The target is a sterol carrier family protein from an unclassified Bifidobacterium.

Target sequence: MAAIREQDISKGMAALDQWRKATEAHRGEPLEARLTFSPSGMPRNTWAMAVRYSLYLLENKAPGPGVEVRVAPWGAVKILDGPASDPHNLTPPDVIELEPDVWLRLACGLTKWSEEKDAGRISAIIGERDDLSALLPLD

Starting minibinder sequence: NKLSKREFSDLMLEALDIIEKNDDDDIDDYLEILERAYNIFKKGPDYREKAIEILKEIIEEYRRRA

A model of the two together, with the target as the first chain:
């Protein structure tokens, strides 16, 4: 399943750029301020498209079925090497779940993986692969 | 509690997949409903059944439209 429809790629690129531009004024701030950044007034479609496009970039960077990265409510992708999830398989799939603002701060480079994880914002619901720092930021 | 959160996110991704596969002019309306379901879910455990019900209604509506 594609992270973003082909017809939406231009909107996704523009949406992620808007989100990235919103982070620019905050890059020099203390960690506590950067960890709490979430733009107000940004439309729902912009949030949705920014998440989906950034997940598309992640999928292209590290394709594979091994880890599912979920950014509810807007999207998910599978990335990295490993066995595909199987509904009849007794071994649970590797799953990481992130809030949209957490994910987009990471994707845009406002925060680092370790910073969000130390703040309790990254849930490795299943599995041991819970460090995507080598893949971030995106673009 | 983890199981309930996983169940909700599985349904939300199913709804999103169905919405995405339809080339429908009202997709923004369904994105609004999806966001509402997520916000209801985040209110706490007492609201999770309501949020799940909203997602199931989206899924069933799209299945009838096919």
């Amino acid at each position: 399943m594609a992270a973003i429809r082909e017809q939406d790629i231009s909107k996704g690129m523009a949406a992620l750029d808007q989100w990235r531009k919103a982070t620019e004024a905050h890059r020099g701030e203390p960690l506590e301020a950067r960890l709490t950044f979430s733009p107000s007034g940004m439309p729902r479609n912009t949030w949705a498209m920014a998440v989906r496009y950034s997940l598309y970039l992640l999928e292209n960077k590290a394709p594979g079925p091994g880890v599912e990265v979920r950014v509810a409510p807007w999207g998910a992708v599978k990335i990295l090497d490993g066995p595909a999830s199987d509904p009849h398989n007794l071994t649970p799939p590797d799953v990481i779940e992130l809030e949209p603002d957490v994910w987009l701060r990471l994707a845009c480079g406002l925060t680092k993986w370790s910073e969000e994880k130390d703040a309790g914002r990254i849930s490795a619901i299943i599995g041991e692969r819970d460090d995507l720092s080598a893949l971030l930021p995106l673009d | 509690n983890k199981l309930s959160k996983r169940e909700f996110s599985d349904l939300m991704l199913e709804a999103l997949d169905i919405i995405e596969k339809n080339d429908d002019d009202d997709i923004d309306d369904y994105l609004e409903i999806l966001e509402r379901a997520y916000n209801i879910f985040k209110k706490g455990p007492d609201y999770r059944e309501k949020a799940i019900e909203i997602l199931k209604e989206i899924i069933e509506e799209y299945r009838r439209r096919a």

All structures and outcomes here are computed predictions, with no experimental check.

## Variant 1: S9K

Binder S9, on helix 1, lay against target R70 and hydrogen-bonded to it. S9K rendered the binder less potent in the prediction. The complex could not be modelled reliably, but a longer polar side chain may fit poorly beside R70, especially one sharing its charge.

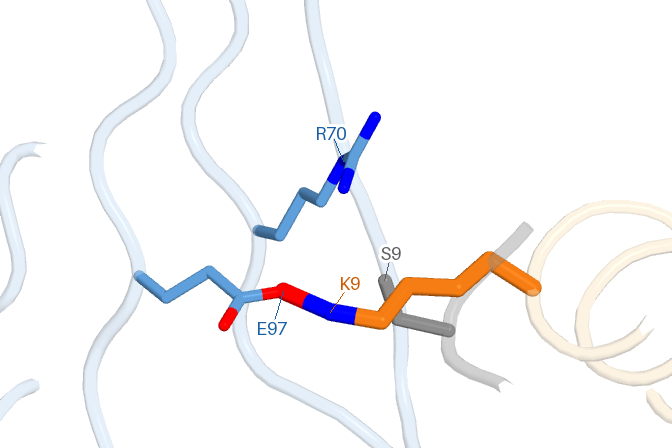
S9K near target R70 and E97, with the old side chain gray, the new one orange and target residues blue. Only one of the repeated predictions is pictured each time, with dashes for its possible hydrogen bonds; some don't hold up in repeat predictions, and the text doesn't count them.

## Variant 2: E32M

Binder E32, on helix 2, rested against target R44. After E32M, predicted binding remained comparable. Methionine kept that contact, suggesting that it needed no negative charge. Elsewhere, binder M12 lost touch with target A72.

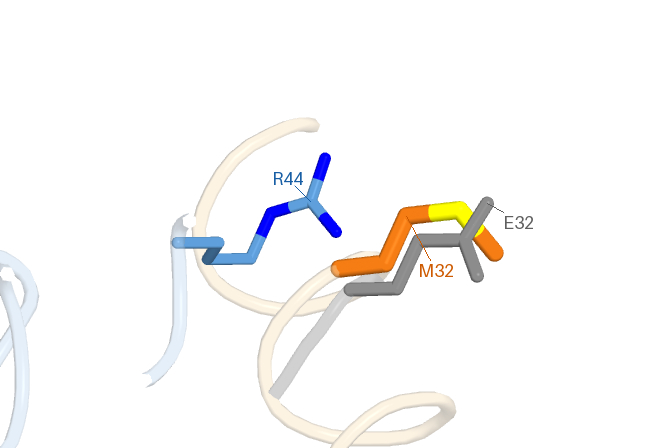
E32M beside target R44.

## Variant 3: K5R

Binder K5, on helix 1, only grazed target E97 and S123. K5R seemed not to matter for modelled binding. The arginine formed salt bridges with target E97 and E99, which perhaps only repaid the cost of stripping water from the charges.

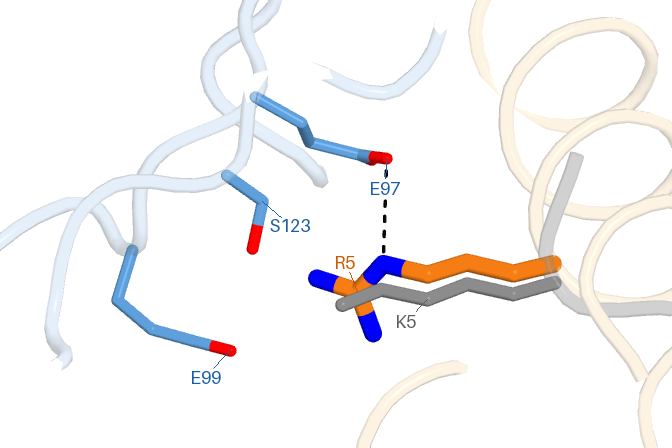
K5R with target E97, E99 and S123.

## Variant 4: D17S

Binder D17, on helix 1, leaned on target M1. With D17S, the binder was predicted to rank alongside the parent, still the starting design. Serine scarcely reached M1, so that contact probably contributed little. Binder D23 gained a hydrogen bond to target Q7, while binder L13 left target G75.

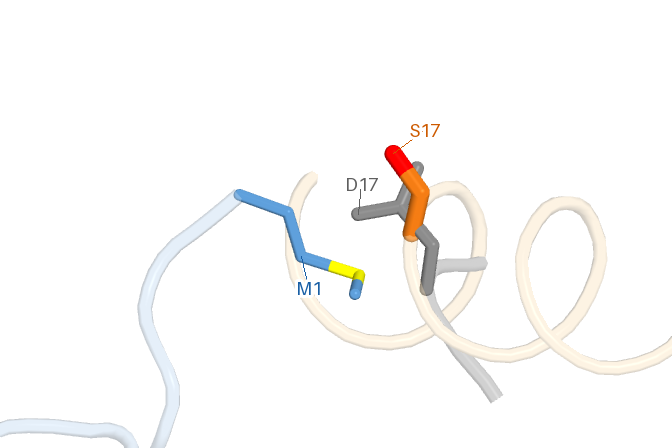
D17S near target M1.

## Variant 5: S9I

S9I put a branched hydrocarbon in place of the helix 1 serine that hydrogen-bonded to target R70. Binding was expected to be comparable. Isoleucine lay against target A72 instead, and this nonpolar contact may have offset the lost bond.

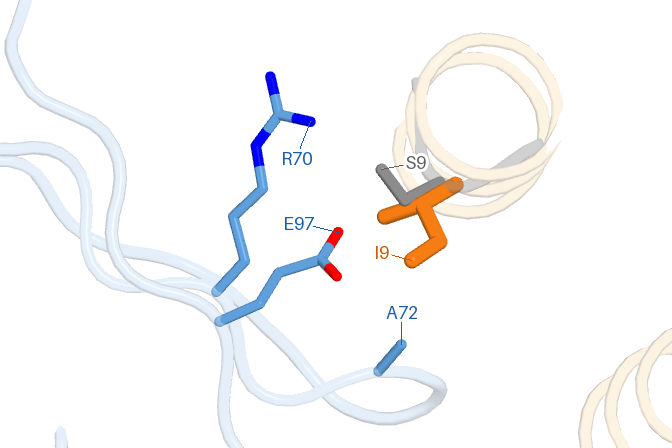
S9I among target R70, A72 and E97.

## Variant 6: Y47F

Y47F removed the hydroxyl from a helix 3 tyrosine that had no persistent contact with the target. The modelled interaction was undisturbed. Phenylalanine also stayed clear of the interface, which presumably explains the result.

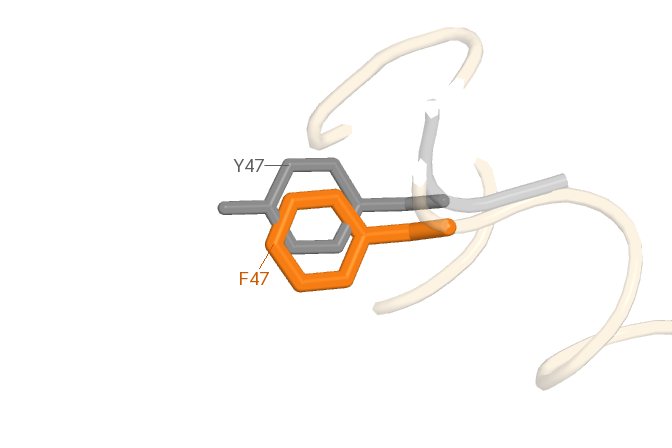
Y47F, with no target residue near enough to show.

## Variant 7: S9N

S9N exchanged the helix 1 serine bonded to target R70 for a larger amide. It lowered the binder's predicted potency, and no dependable binding mode emerged. Since isoleucine was tolerated, neither size nor loss of the serine seems a sufficient explanation. Asparagine and lysine may both have introduced polar groups that the site could not satisfy.

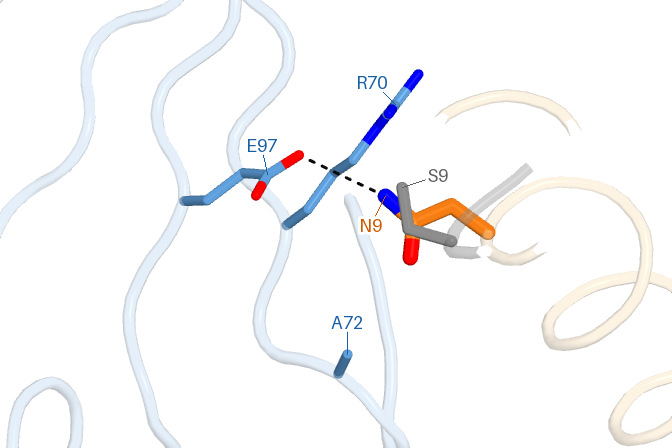
S9N with target R70, A72 and E97.

## Variant 8: L31K

Binder L31, on helix 2, sat against target W74. After L31K, predicted binding deteriorated sharply, and the binder's placement became uncertain. Leucine suits the broad nonpolar surface of a tryptophan, whereas lysine would probably have had to partly bury a charge in an already arginine-rich region.

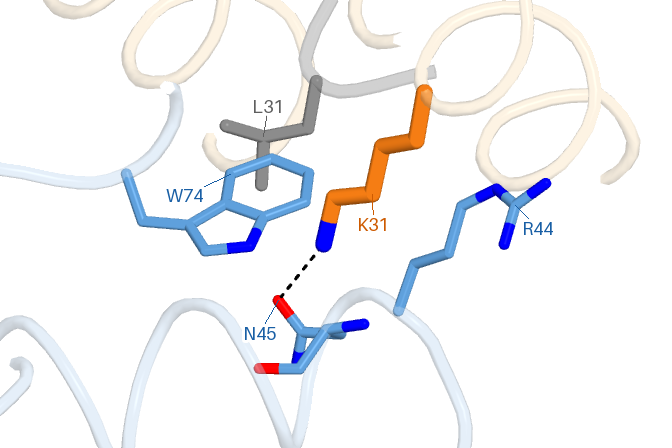
L31K near target R44, N45 and W74.

## Variant 9: K5V

K5V placed a short, uncharged residue where the helix 1 lysine had brushed target E97 and S123. It seemed to hurt modelled binding, leaving no trustworthy structure to inspect. Given that arginine was tolerated, a long basic side chain may matter near the target's glutamates. Valine is also a poorer helix former.

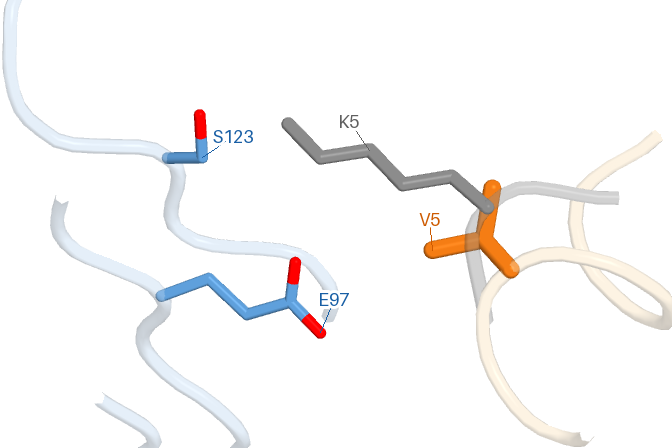
K5V beside target E97 and S123.

## Variant 10: E32Y

E32Y substituted an aromatic ring for the helix 2 glutamate touching target R44. The prediction placed this variant level with the parent. Tyrosine met R44 as glutamate and methionine had, suggesting a position with little chemical preference.

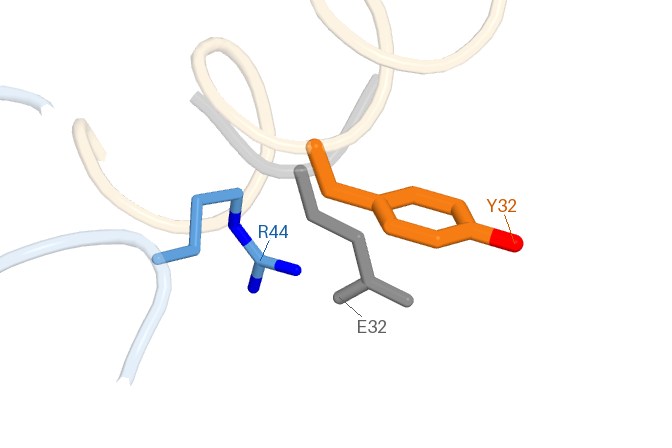
E32Y next to target R44.

## Variant 11: A66Q

A66, the binder's C-terminal residue, had no stable partner on the target. With A66Q, binding was expected to be much the same. Glutamine found no partner either, so its polar group probably just faced solvent.

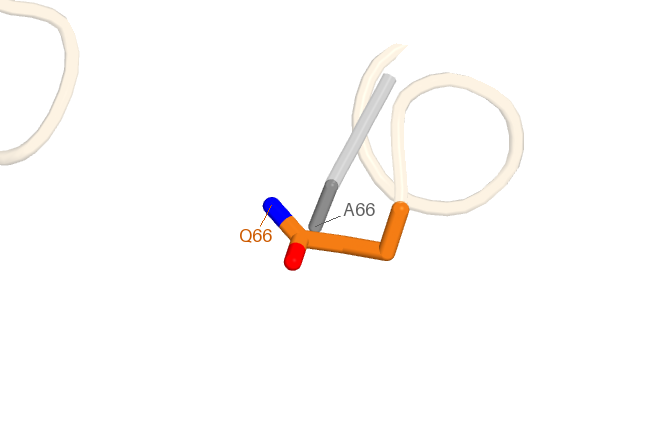
A66Q, with no target residue within drawing distance.

## Variant 12: D23Q

Binder D23, in the loop before helix 2, lightly touched target R5. D23Q left the predicted strength of the interaction essentially unchanged. The new residue made a backbone hydrogen bond with R5, but binder L16 lost contact with target W74, and the effects may have cancelled.

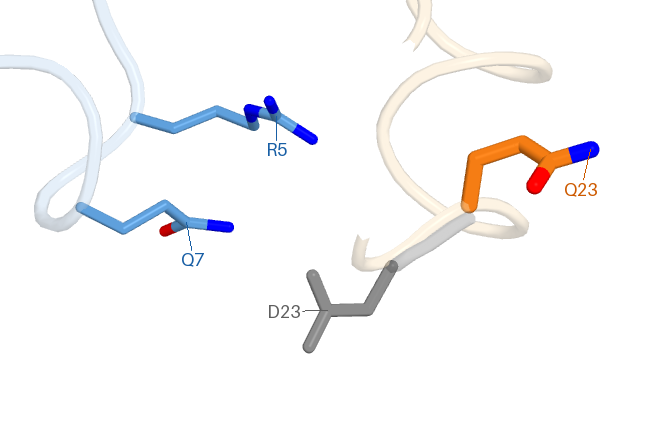
D23Q near target R5 and Q7.

## Variant 13: E35D

Binder E35, on helix 2, lay against target R44 and W74 and formed a salt bridge with R44. E35D, which shortened it by one methylene, rendered the binder far more potent in the prediction, and this variant became the parent.

Aspartate kept the salt bridge and the W74 contact, though neither it nor binder E32 now rested against R44. Binder L13 also left target G75. Farther away, salt bridges appeared from binder K5 to target E99 and from binder D28 to target K11, and binder I27 settled against target R5. The shorter acid may have let both helices seat better, spreading the benefit well beyond the mutation.

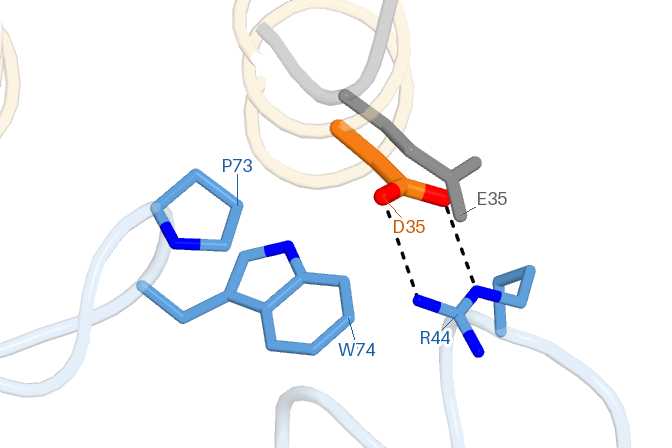
E35D with target R44, P73 and W74.

## Variant 14: I27L

In the new parent, binder I27 touched target R5 from early in helix 2. After I27L, predicted binding improved, and the mutation was carried forward with E35D. Leucine still touched R5, and binder D28 lost a contact with target N45, so the contacts do not explain the gain. Leucine's shape or greater helix propensity might.

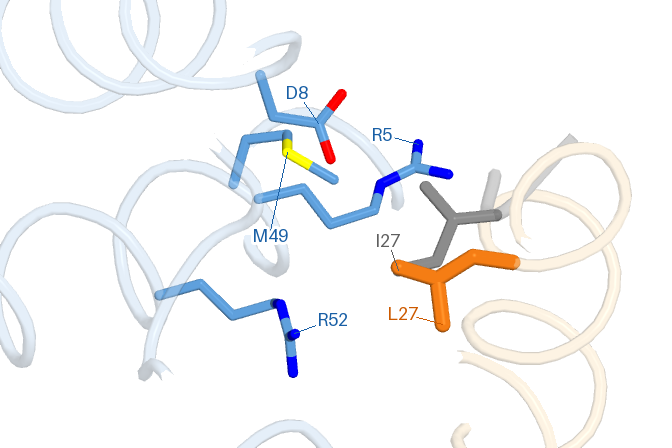
I27L among target R5, D8, M49 and R52.

## Variant 15: K5R

Binder K5 now lay along target E97 and formed a salt bridge with E99. In this setting, K5R appeared to make no real difference to computed binding. Arginine kept those contacts and added a salt bridge to E97, but lysine probably already supplied the charge this patch needed.

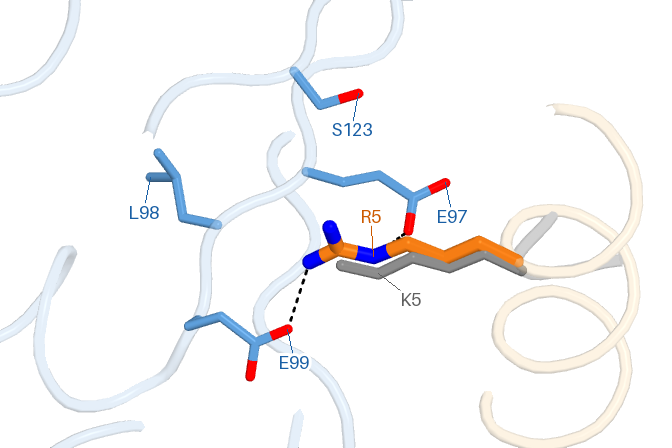
K5R near target E97, L98, E99 and S123.

## Variant 16: M12A

Binder M12, on helix 1, covered target A72 and P73. With M12A, the binder was predicted to rank about even with the parent. Alanine reached only P73, but binder L13 and E20 gained contacts with target G75 and R5, respectively, and binder E32 hydrogen-bonded to target N45. These adjustments may have compensated for the lost bulk.

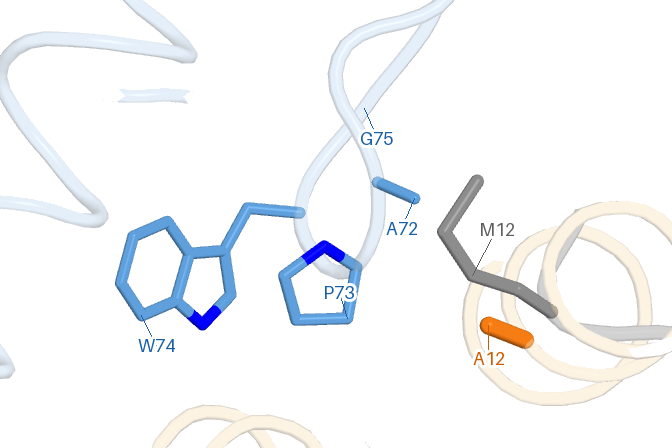
M12A beside target A72, P73, W74 and G75.

## Variant 17: D24P

Binder D24, at the start of helix 2, made a backbone hydrogen bond with target R5. With D24P, binding was expected to be poorer. The contacts do not account for this: the bond survived, binder D23 gained a salt bridge to target R5 and a hydrogen bond to Q7, and binder D28 again touched target N45. Proline may have constrained the backbone unfavorably, or removed an acid that stabilized the helix's N-terminus.

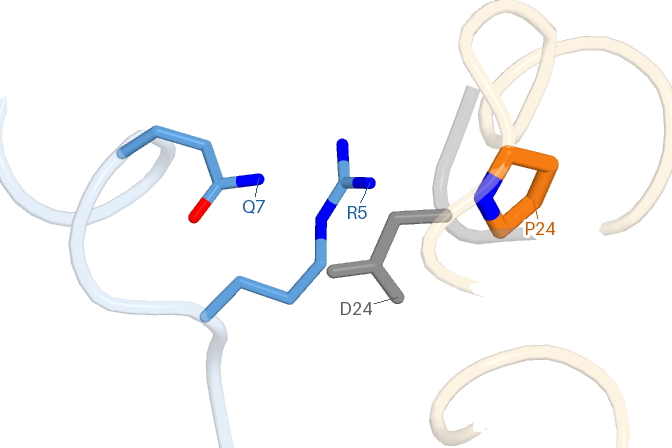
D24P with target R5 and Q7.

## Variant 18: L13F

Binder L13, on helix 1, sat against target R70 and A76. L13F neither reinforced nor undermined the modelled interaction. The ring additionally reached target A72 and G75, while binder R6 met target I125 and binder D28 hydrogen-bonded to target N45. Leucine apparently filled this site well enough that broader contact added little.

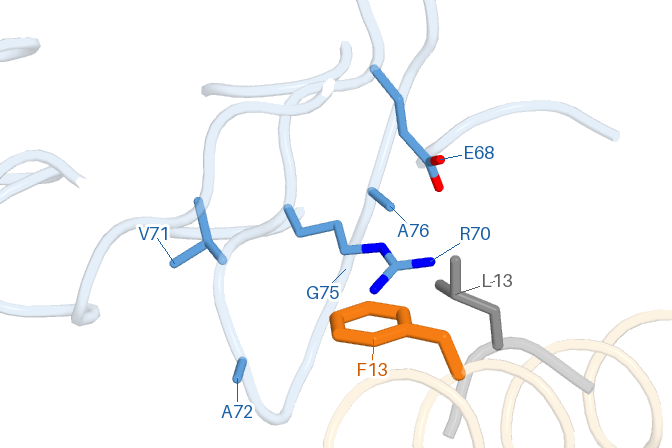
L13F among target E68, R70, V71, A72, G75 and A76.

## What the predictions favor

The best design carried E35D and I27L. Its predicted binding was far better than that of the starting design, and its interface was modelled with confidence.

Final sequence: NKLSKREFSDLMLEALDIIEKNDDDDLDDYLEILDRAYNIFKKGPDYREKAIEILKEIIEEYRRRA

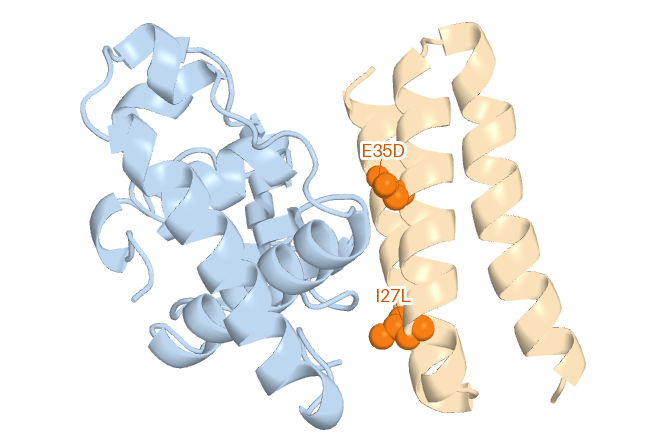
The final complex, with the target pale blue, the binder pale orange and the E35D and I27L side chains as orange spheres.

The predictions favor a nonpolar center over target residues 72 to 76. Binder L16 and L31 met target W74, binder M12 and Y38 covered target A72 and P73, and binder L13 lay against target R70 and A76. At binder position 27, against target R5, leucine was preferred to isoleucine.

Around that center, they favor complementary charges, above all the short acid D35 on the binder facing target R44. Binder D10, E20 and D28 paired with target R70, R52 and K11, respectively, and binder K5 and K42 with target E99. Binder S9 hydrogen-bonded to target R70 and E97. Several of these binder residues were never mutated, so their roles rest on the modelled structure alone.

On the binder, the predictions argue against lysine at 31, lysine or asparagine at 9, valine in place of a basic residue at 5, and proline at 24. Positions 12, 13, 17, 23, 32, 47 and 66 tolerated the substitutions tried, and extra contacts alone were a poor guide to better predicted binding.